# Reshaping a minibinder against an mRNA interferase

The target is an mRNA interferase from Oscillospiraceae.

Target sequence: MIKRGDVFYAHLPKGIGSEQAGTRPVIIVQNNIGNLYSGTVIVIPVTSASKKPMQTHVSLGKNYGLRRESSALAEQITTLDKRRLGECIGMVDDIKMVEIDDALKASLGIDY

Starting binder sequence: MKLSKEAKERISSSAKQFFKNNGLKEEKNLENFTLQEYETLIQEAEKSNPKVSKKSAKILLRVIRRIAREDGATDYKFQ

Structure prediction before any mutation:
């Protein structure tokens, strides 16, 4: 079962420029009704690459099943078919998910 | 509508982390608190303890409300 906050490996489509692509961890940010009934999920990619501090980047450390110091990139939110999801490697705790919520709001221009 | 056991455990775990992070004594029987009791407890902790971060209290309240909404407890005595 797919739940909001789960960390999955996923095969992202080819991208251009700075777009995150390839097989990498993603965090499920779709609501759990959508996770249950939709053929797609809404995710944000995780990278171990060094990133400049930004309001839309959330530090994850080596937690939640991640083996390297990692960050979630909320500005690269995307939709994936569930068939692109591989192994579930962990789950982000509820308090860290609030940080991710704030990064998502910032990415989408939501200030309330 | 009552919170599921899973939701209670998630809320309780987050509340315990909040108390530990703020150097506060852990409340007993957190698993048995209603949503209103949790909200009151956190607001009183913030009001009564100057070392409690307003940000950490606000975050915990948002966690509790999100878990309750996901669990379907939207008619819970918020009204």
């Amino acid at each position: 079962m797919i739940k909001r906050g789960d960390v999955f490996y996923a095969h992202l489509p080819k991208g251009i420029g700075s777009e995150q692509a390839g097989t990498r961890p993603v965090i499920i940010v779709q609501n759990n009704i959508g996770n249950l009934y939709s053929g797609t999920v809404i995710v944000i990619p995780v990278t171990s690459a060094s990133k400049k501090p930004m309001q839309t980047h959330v530090s994850l450390g080596k937690n939640y099943g991640l083996r390297r110091e990692s960050s979630a990139l909320a500005e690269q939110i995307t939709t994936l078919d569930k068939r692109r999801l591989g192994e579930c490697i962990g789950m982000v705790d509820d308090i860290k998910m609030v940080e991710i919520d704030d990064a998502l709001k910032a990415s989408l221009g939501i200030d309330y | 509508m009552k919170l599921s056991k899973e939701a209670k455990e998630r809320i309780s775990s987050s509340a315990k982390q909040f108390f530990k992070n703020n150097g506060l004594k852990e409340e007993k029987n957190l698993e048995n608190f209603t949503l209103q009791e949790y909200e009151t407890l956190i607001q009183e902790a913030e009001k009564s303890n100057p070392k409690v971060s307003k940000k950490s209290a606000k975050i915990l309240l948002r966690v509790i409300r999100r878990i309750a909404r996901e669990d379907g407890a939207t008619d819970y005595k918020f009204q």

All structures and binding outcomes here are computed predictions, not measurements.

## Trial 1

The starting binder receives Q17Y, V63T and R66H. Its Q17 rests against target I95, and V63 against target D94 and I95, while R66 forms a salt bridge with target D101 near target R4.

Predicted binding is weaker, and the starting design remains the current lead. The variant cannot be placed reliably on the target, so its contacts offer no explanation.

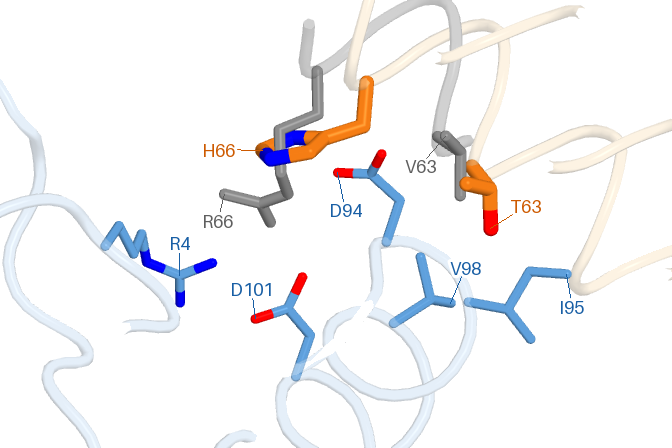
Binder V63T and R66H, with old side chains gray, new ones orange, and target R4, D94, I95, V98 and D101 blue. Only one of the repeated predictions is pictured each time, with dashes for its possible hydrogen bonds; the text goes by what most predictions agree on, which may be fewer bonds.

## Trial 2

R10N changes an arginine in the binder's first helix that forms a salt bridge with target D94.

The modelled interaction gets much weaker, and R10 stays. No dependable binding arrangement emerges. Asparagine is shorter and uncharged, so losing the salt bridge is the likely cause.

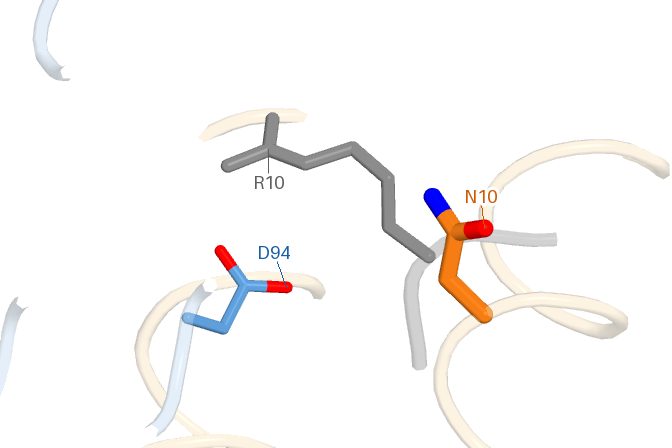
Binder R10N with target D94.

## Trial 3

I59M and V63A alter the binder's third helix, where I59 touches target V98 and V63 meets target D94 and I95.

This is a better predicted binder and becomes the current lead. M59 spans target I95, V98 and E99, A63 keeps the valine's partners, and binder L60 now meets target I95. Flexible methionine and small alanine may let the helices fit more snugly, though their contributions cannot be separated.

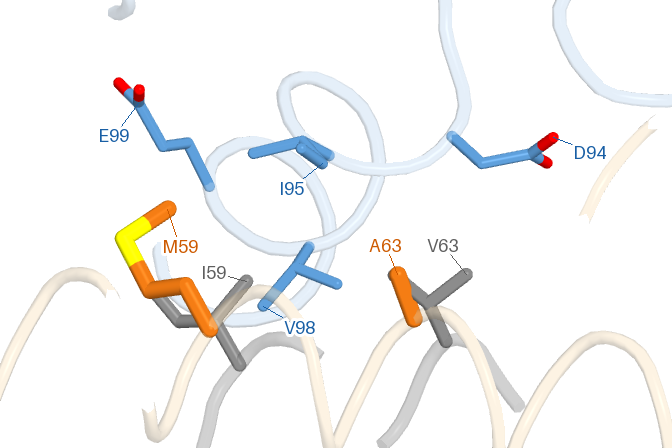
Binder V63A and I59M with target D94, I95, V98 and E99.

## Trial 4

R66N replaces the binder arginine that pairs with target D101 and lies near the positively charged target R4.

Predicted binding is stronger, and N66 is carried forward. It only grazes target V98 and D101. Relief of the repulsion from R4, or the reduced bulk, may outweigh the lost salt bridge: a charged side chain has to suit all its neighbours.

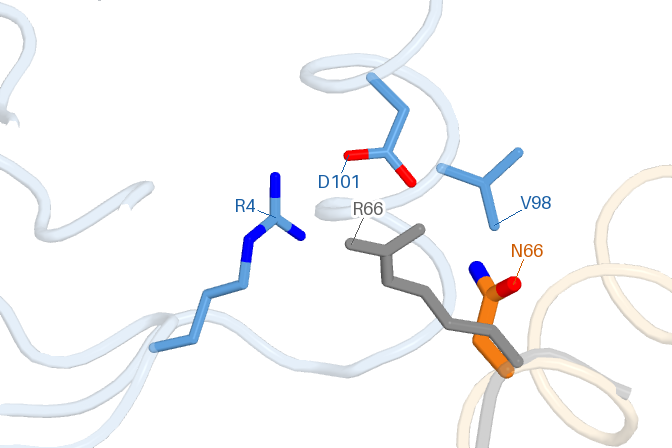
Binder R66N with target R4, V98 and D101.

## Trial 5

The binder replacements are Q17H, L60Y and F78E. In the current lead, Q17 hydrogen-bonds to target D93, L60 leans on target I95, and the loop residue F78 has no regular target partner.

The variant comes out behind in the prediction and is dropped. Y60 still meets target I95, but H17 loses the hydrogen bond and binder S14 loses contact with I95. The larger ring at position 60 may push the first helix away, although the histidine could also be responsible.

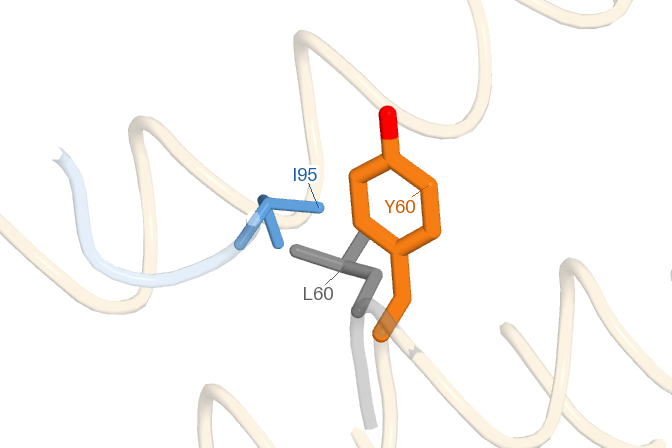
Binder L60Y with target I95.

## Trial 6

F18W, M59V and R62Q come together. Binder F18 has no persistent target contact, and M59 covers target I95, V98 and E99. Binder R62 touches target V98 and forms a salt bridge with D102, close to target K105.

The modelled interaction gets weaker, so none is kept. W18 brushes target I95, V59 no longer reaches E99, and Q62 retains only V98. The lost reach and charge pairing plausibly cost more than is gained by ending any repulsion from K105.

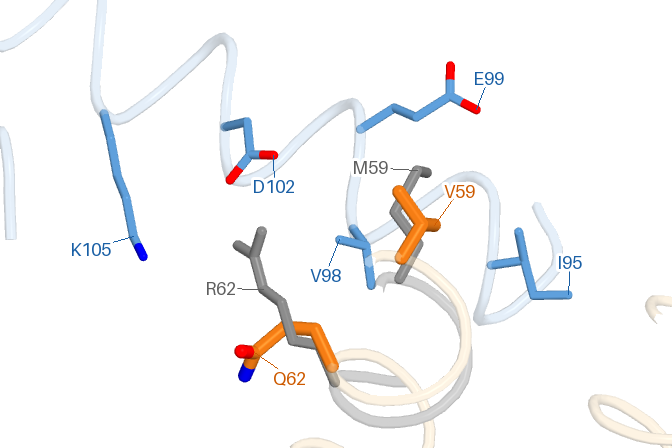
Binder M59V and R62Q with target I95, V98, E99, D102 and K105.

## Trial 7

L60A, I67V and D75G each shorten a side chain in the binder's third helix. L60 contacts target I95, I67 contacts target D94, and D75 has no consistent target partner.

The design comes out ahead in the prediction and becomes the current lead. A60 only skims target I95, V67 stays against D94, and G75 lightly meets target I33. Less bulk may help the helix settle, but no single replacement can be credited.

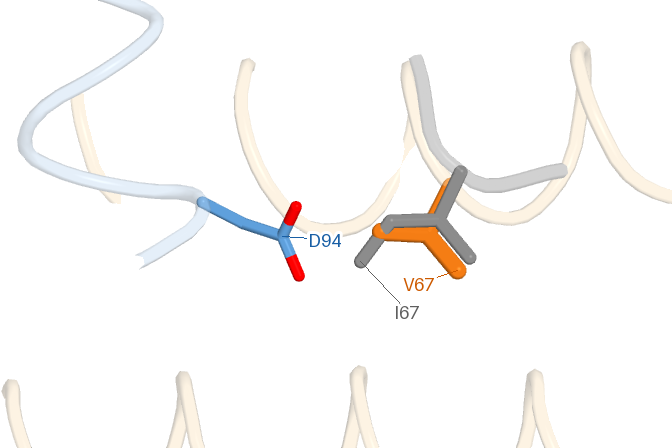
Binder I67V with target D94.

## Trial 8

R10Q is paired with Y76F. Binder R10 makes the salt bridge to target D94, while Y76 has no lasting target contact.

The result is a much poorer predicted binder and is set aside. Binder Q10 and S14 hydrogen-bond to target D94, F76 meets target I33, and A60 sits against target I95. Meanwhile, binder S14 leaves I95 and V67 leaves D94. Together with trial 2, this suggests that neutral hydrogen bonds cannot stand in for arginine's charge and reach.

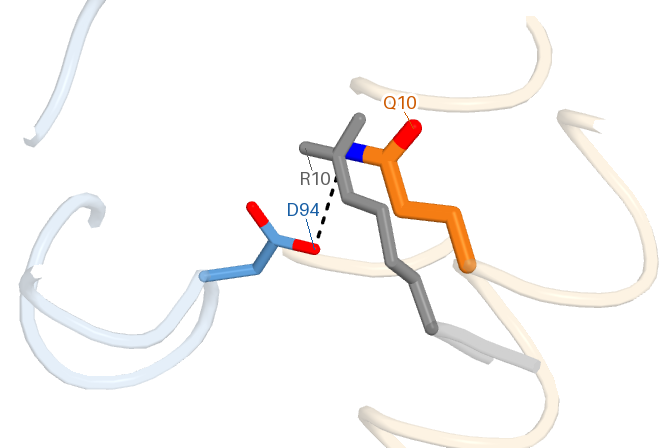
Binder R10Q with target D94.

## Trial 9

K2E and F33P fall in binder loops, and N21K in the first helix. None of the original residues consistently touches the target.

The modelled interaction gets stronger, and all three join the current lead. The new residues also stay off the target, while binder Q17 regains a hydrogen bond to target D93. An indirect effect on the binder's shape or charge distribution is possible, but the contacts do not reveal the cause.

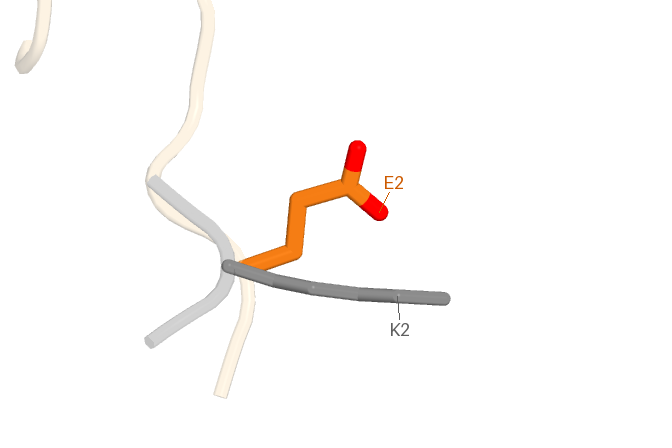
Binder K2E, with no target residue close enough to draw.

## Trial 10

F18E and A60W change two binder residues that each only graze target I95.

Predicted binding is far weaker, and the current lead stands. Both new side chains press against I95, but binder S14 and Q17 lose it, and Q17 also loses its bond to target D93. As with tyrosine in trial 5, a large ring at position 60 may displace the first helix. Placing charged glutamate against hydrophobic I95 could add to the cost.

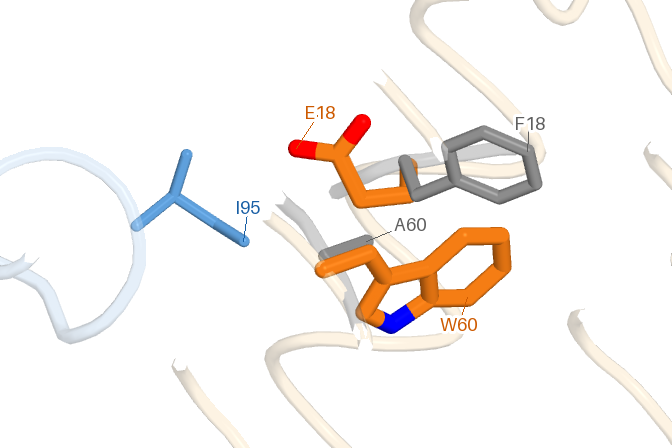
Binder F18E and A60W with target I95.

## Trial 11

Q17L alone replaces the binder glutamine that hydrogen-bonds to target D93 and lies against I95.

Predicted binding is about the same, so Q17 is retained. Leucine touches both target residues without the hydrogen bond. Either that bond contributes little, or hydrophobic contact makes up for it.

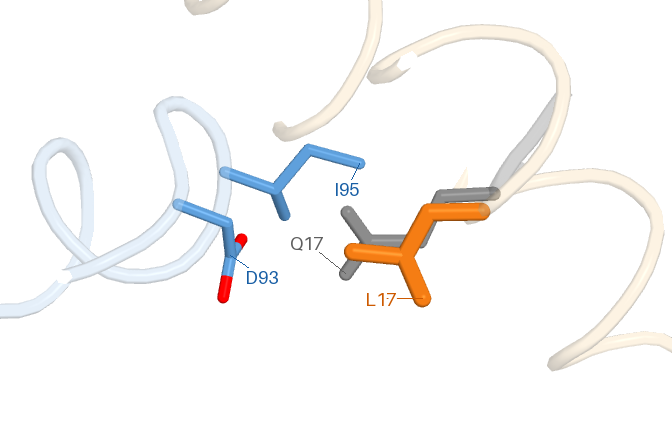
Binder Q17L with target D93 and I95.

## Trial 12

Q17L now comes with F19Y and N29G. Of these binder positions, only Q17 regularly engages the target, at D93 and I95.

The modelled interaction is essentially unchanged, and nothing is adopted. L17 again rests on both target residues, while Y19 and G29 stay off the interface, which probably explains why they are tolerated.

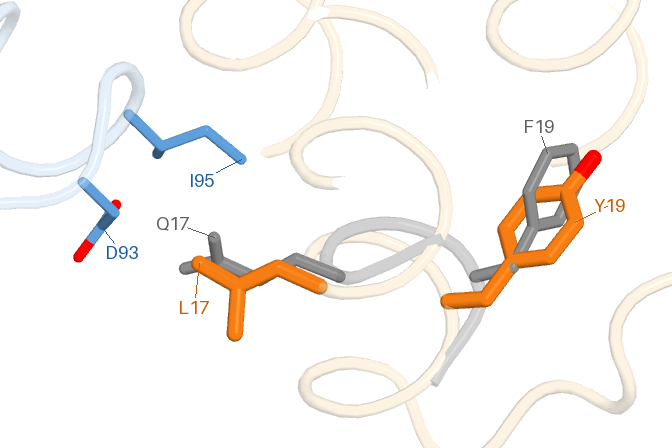
Binder Q17L and F19Y with target D93 and I95.

## Trial 13

The binder takes Q17V, M59W and A63G. Beforehand, Q17 contacts target D93 and I95, M59 target V98 and E99, and A63 target D94 and I95.

This variant comes out far behind in the prediction and is discarded. Its position on the target is too uncertain for contacts to be read. Tryptophan may be too bulky, and glycine and valine may make their helices less stable, but these remain guesses.

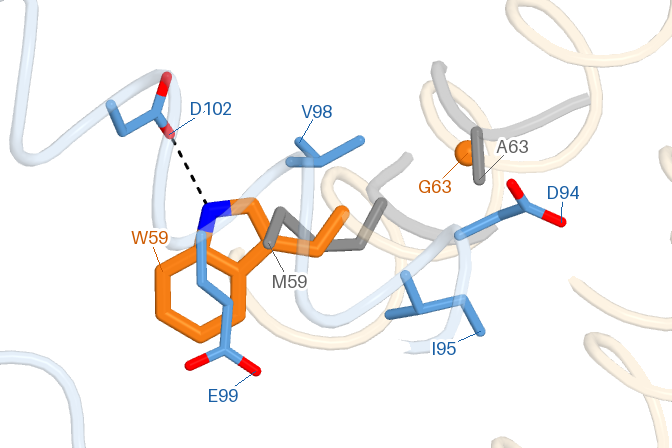
Binder M59W and A63G with target D94, I95, V98, E99 and D102.

## Trial 14

K8R and E44K accompany Q17L. Binder K8 and E44 lack regular target partners, whereas Q17 meets target D93 and I95.

The prediction puts this design about level with the current lead, which stays. L17 keeps both partners, and R8 and K44 find none. Leucine again appears to be an even exchange for glutamine.

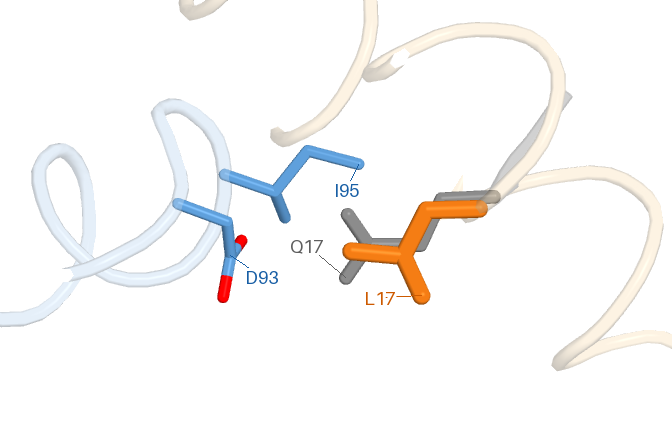
Binder Q17L with target D93 and I95.

## Trial 15

M59N, A60S and E70Q lie along the binder's third helix. M59 rests on target V98 and E99, A60 skims target I95, and E70 hydrogen-bonds to target N32.

This is a poorer predicted binder and is not kept. N59 holds only V98, S60 still skims I95, and Q70 loses the hydrogen bond. Short, polar asparagine probably suits hydrophobic V98 less well than methionine does, though the lost bond may matter too.

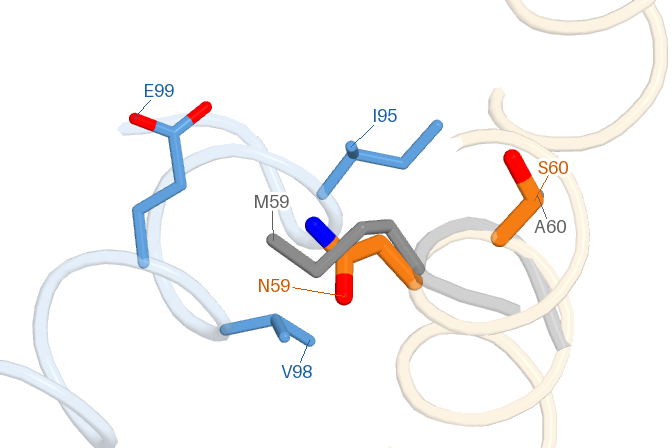
Binder M59N and A60S with target I95, V98 and E99.

## Trial 16

K77M replaces a lysine near the end of the binder's third helix that hydrogen-bonds to target Y37.

Predicted binding hardly moves, and K77 remains. Methionine lies against target I33 instead, apparently trading a polar contact for a hydrophobic one of similar worth.

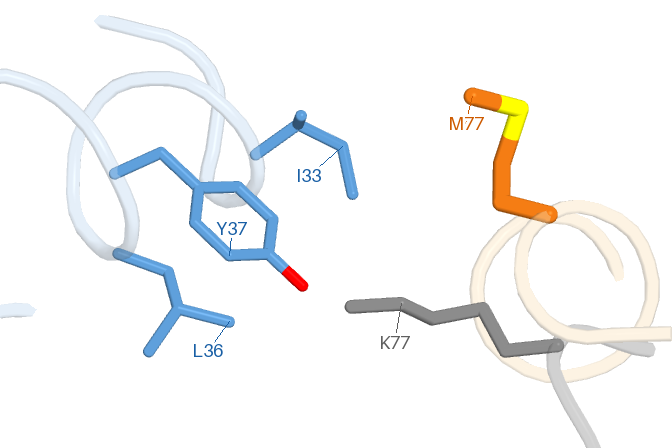
Binder K77M with target I33, L36 and Y37.

## Trial 17

E44K alone reverses a charge in the binder's second helix, at a position with no persistent target contact.

The variant is about as good a predicted binder as the current lead, which is retained. K44 also stays off the target, suggesting that charge here matters little.

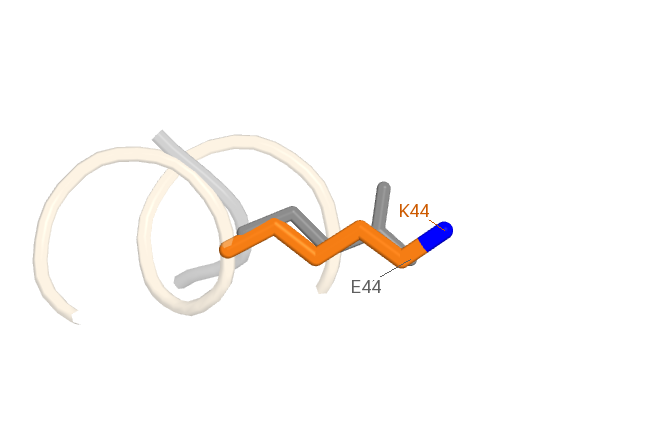
Binder E44K, with no target residue close enough to draw.

## Trial 18

M59V, R62G and N66Y are combined. Binder M59 contacts target V98 and E99, R62 touches target V98 and pairs with D102 near K105, and N66 brushes target V98 and D101.

The modelled interaction gets far weaker, and the replacements are dropped. V59 meets target I95 and V98 but not E99, G62 scarcely reaches V98, and Y66 only grazes target R4. Binder Q17 also loses its bond to target D93. As in trial 6, losing both the methionine and the salt bridge is a likely cause, and glycine may additionally loosen the helix.

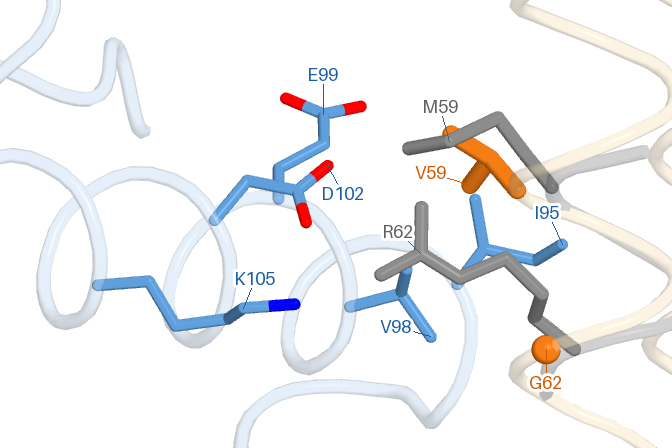
Binder M59V and R62G with target I95, V98, E99, D102 and K105.

## What the predictions favor

The best design overall comes from trial 9 and is a far better predicted binder than the start, with a confidently modelled interface. It carries K2E, N21K, F33P, I59M, L60A, V63A, R66N, I67V and D75G.

Final binder sequence: MELSKEAKERISSSAKQFFKKNGLKEEKNLENPTLQEYETLIQEAEKSNPKVSKKSAKMALRAIRNVAREDGATGYKFQ

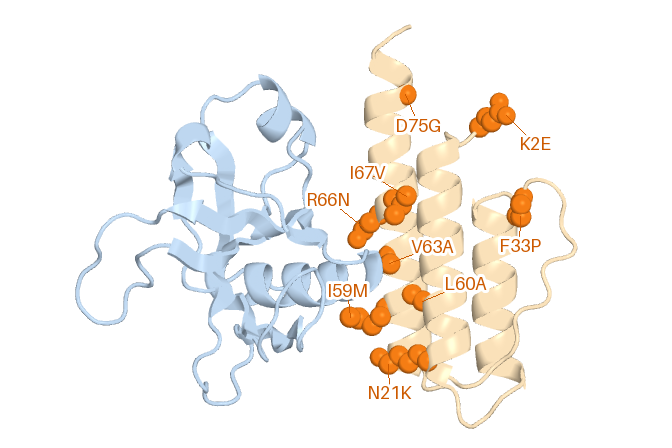
The whole final complex, with the target pale blue, the binder pale orange, and side chains that differ from the start as orange spheres.

The predictions favor a binder whose first and third helices cover the hydrophobic target residues I95 and V98 and pair with the nearby aspartates. The clearest preference is arginine at binder position 10, opposite target D94. Binder R62 opposite target D102 also appears useful, although it is only ever replaced alongside other residues. At binder position 66, near target R4, neutral asparagine is preferred to arginine.

At the centre, the favored binder combines flexible methionine at 59, reaching target V98 and E99, with alanines at 60 and 63 and valine at 67, around target D94 and I95. These preferences come from grouped replacements. Binder S14 and Q17 also cover target I95, and leucine serves about equally well at 17. Farther out, binder E70 and K77 hydrogen-bond to target N32 and Y37 respectively, with methionine tolerated at 77.

The predictions argue against neutralizing binder R10. More tentatively, they disfavor aromatic rings at binder position 60, shorter or much bulkier side chains at 59, and glycine at 62 or 63. They favor added contacts that leave the first helix seated against target D94 and I95 over those that displace it.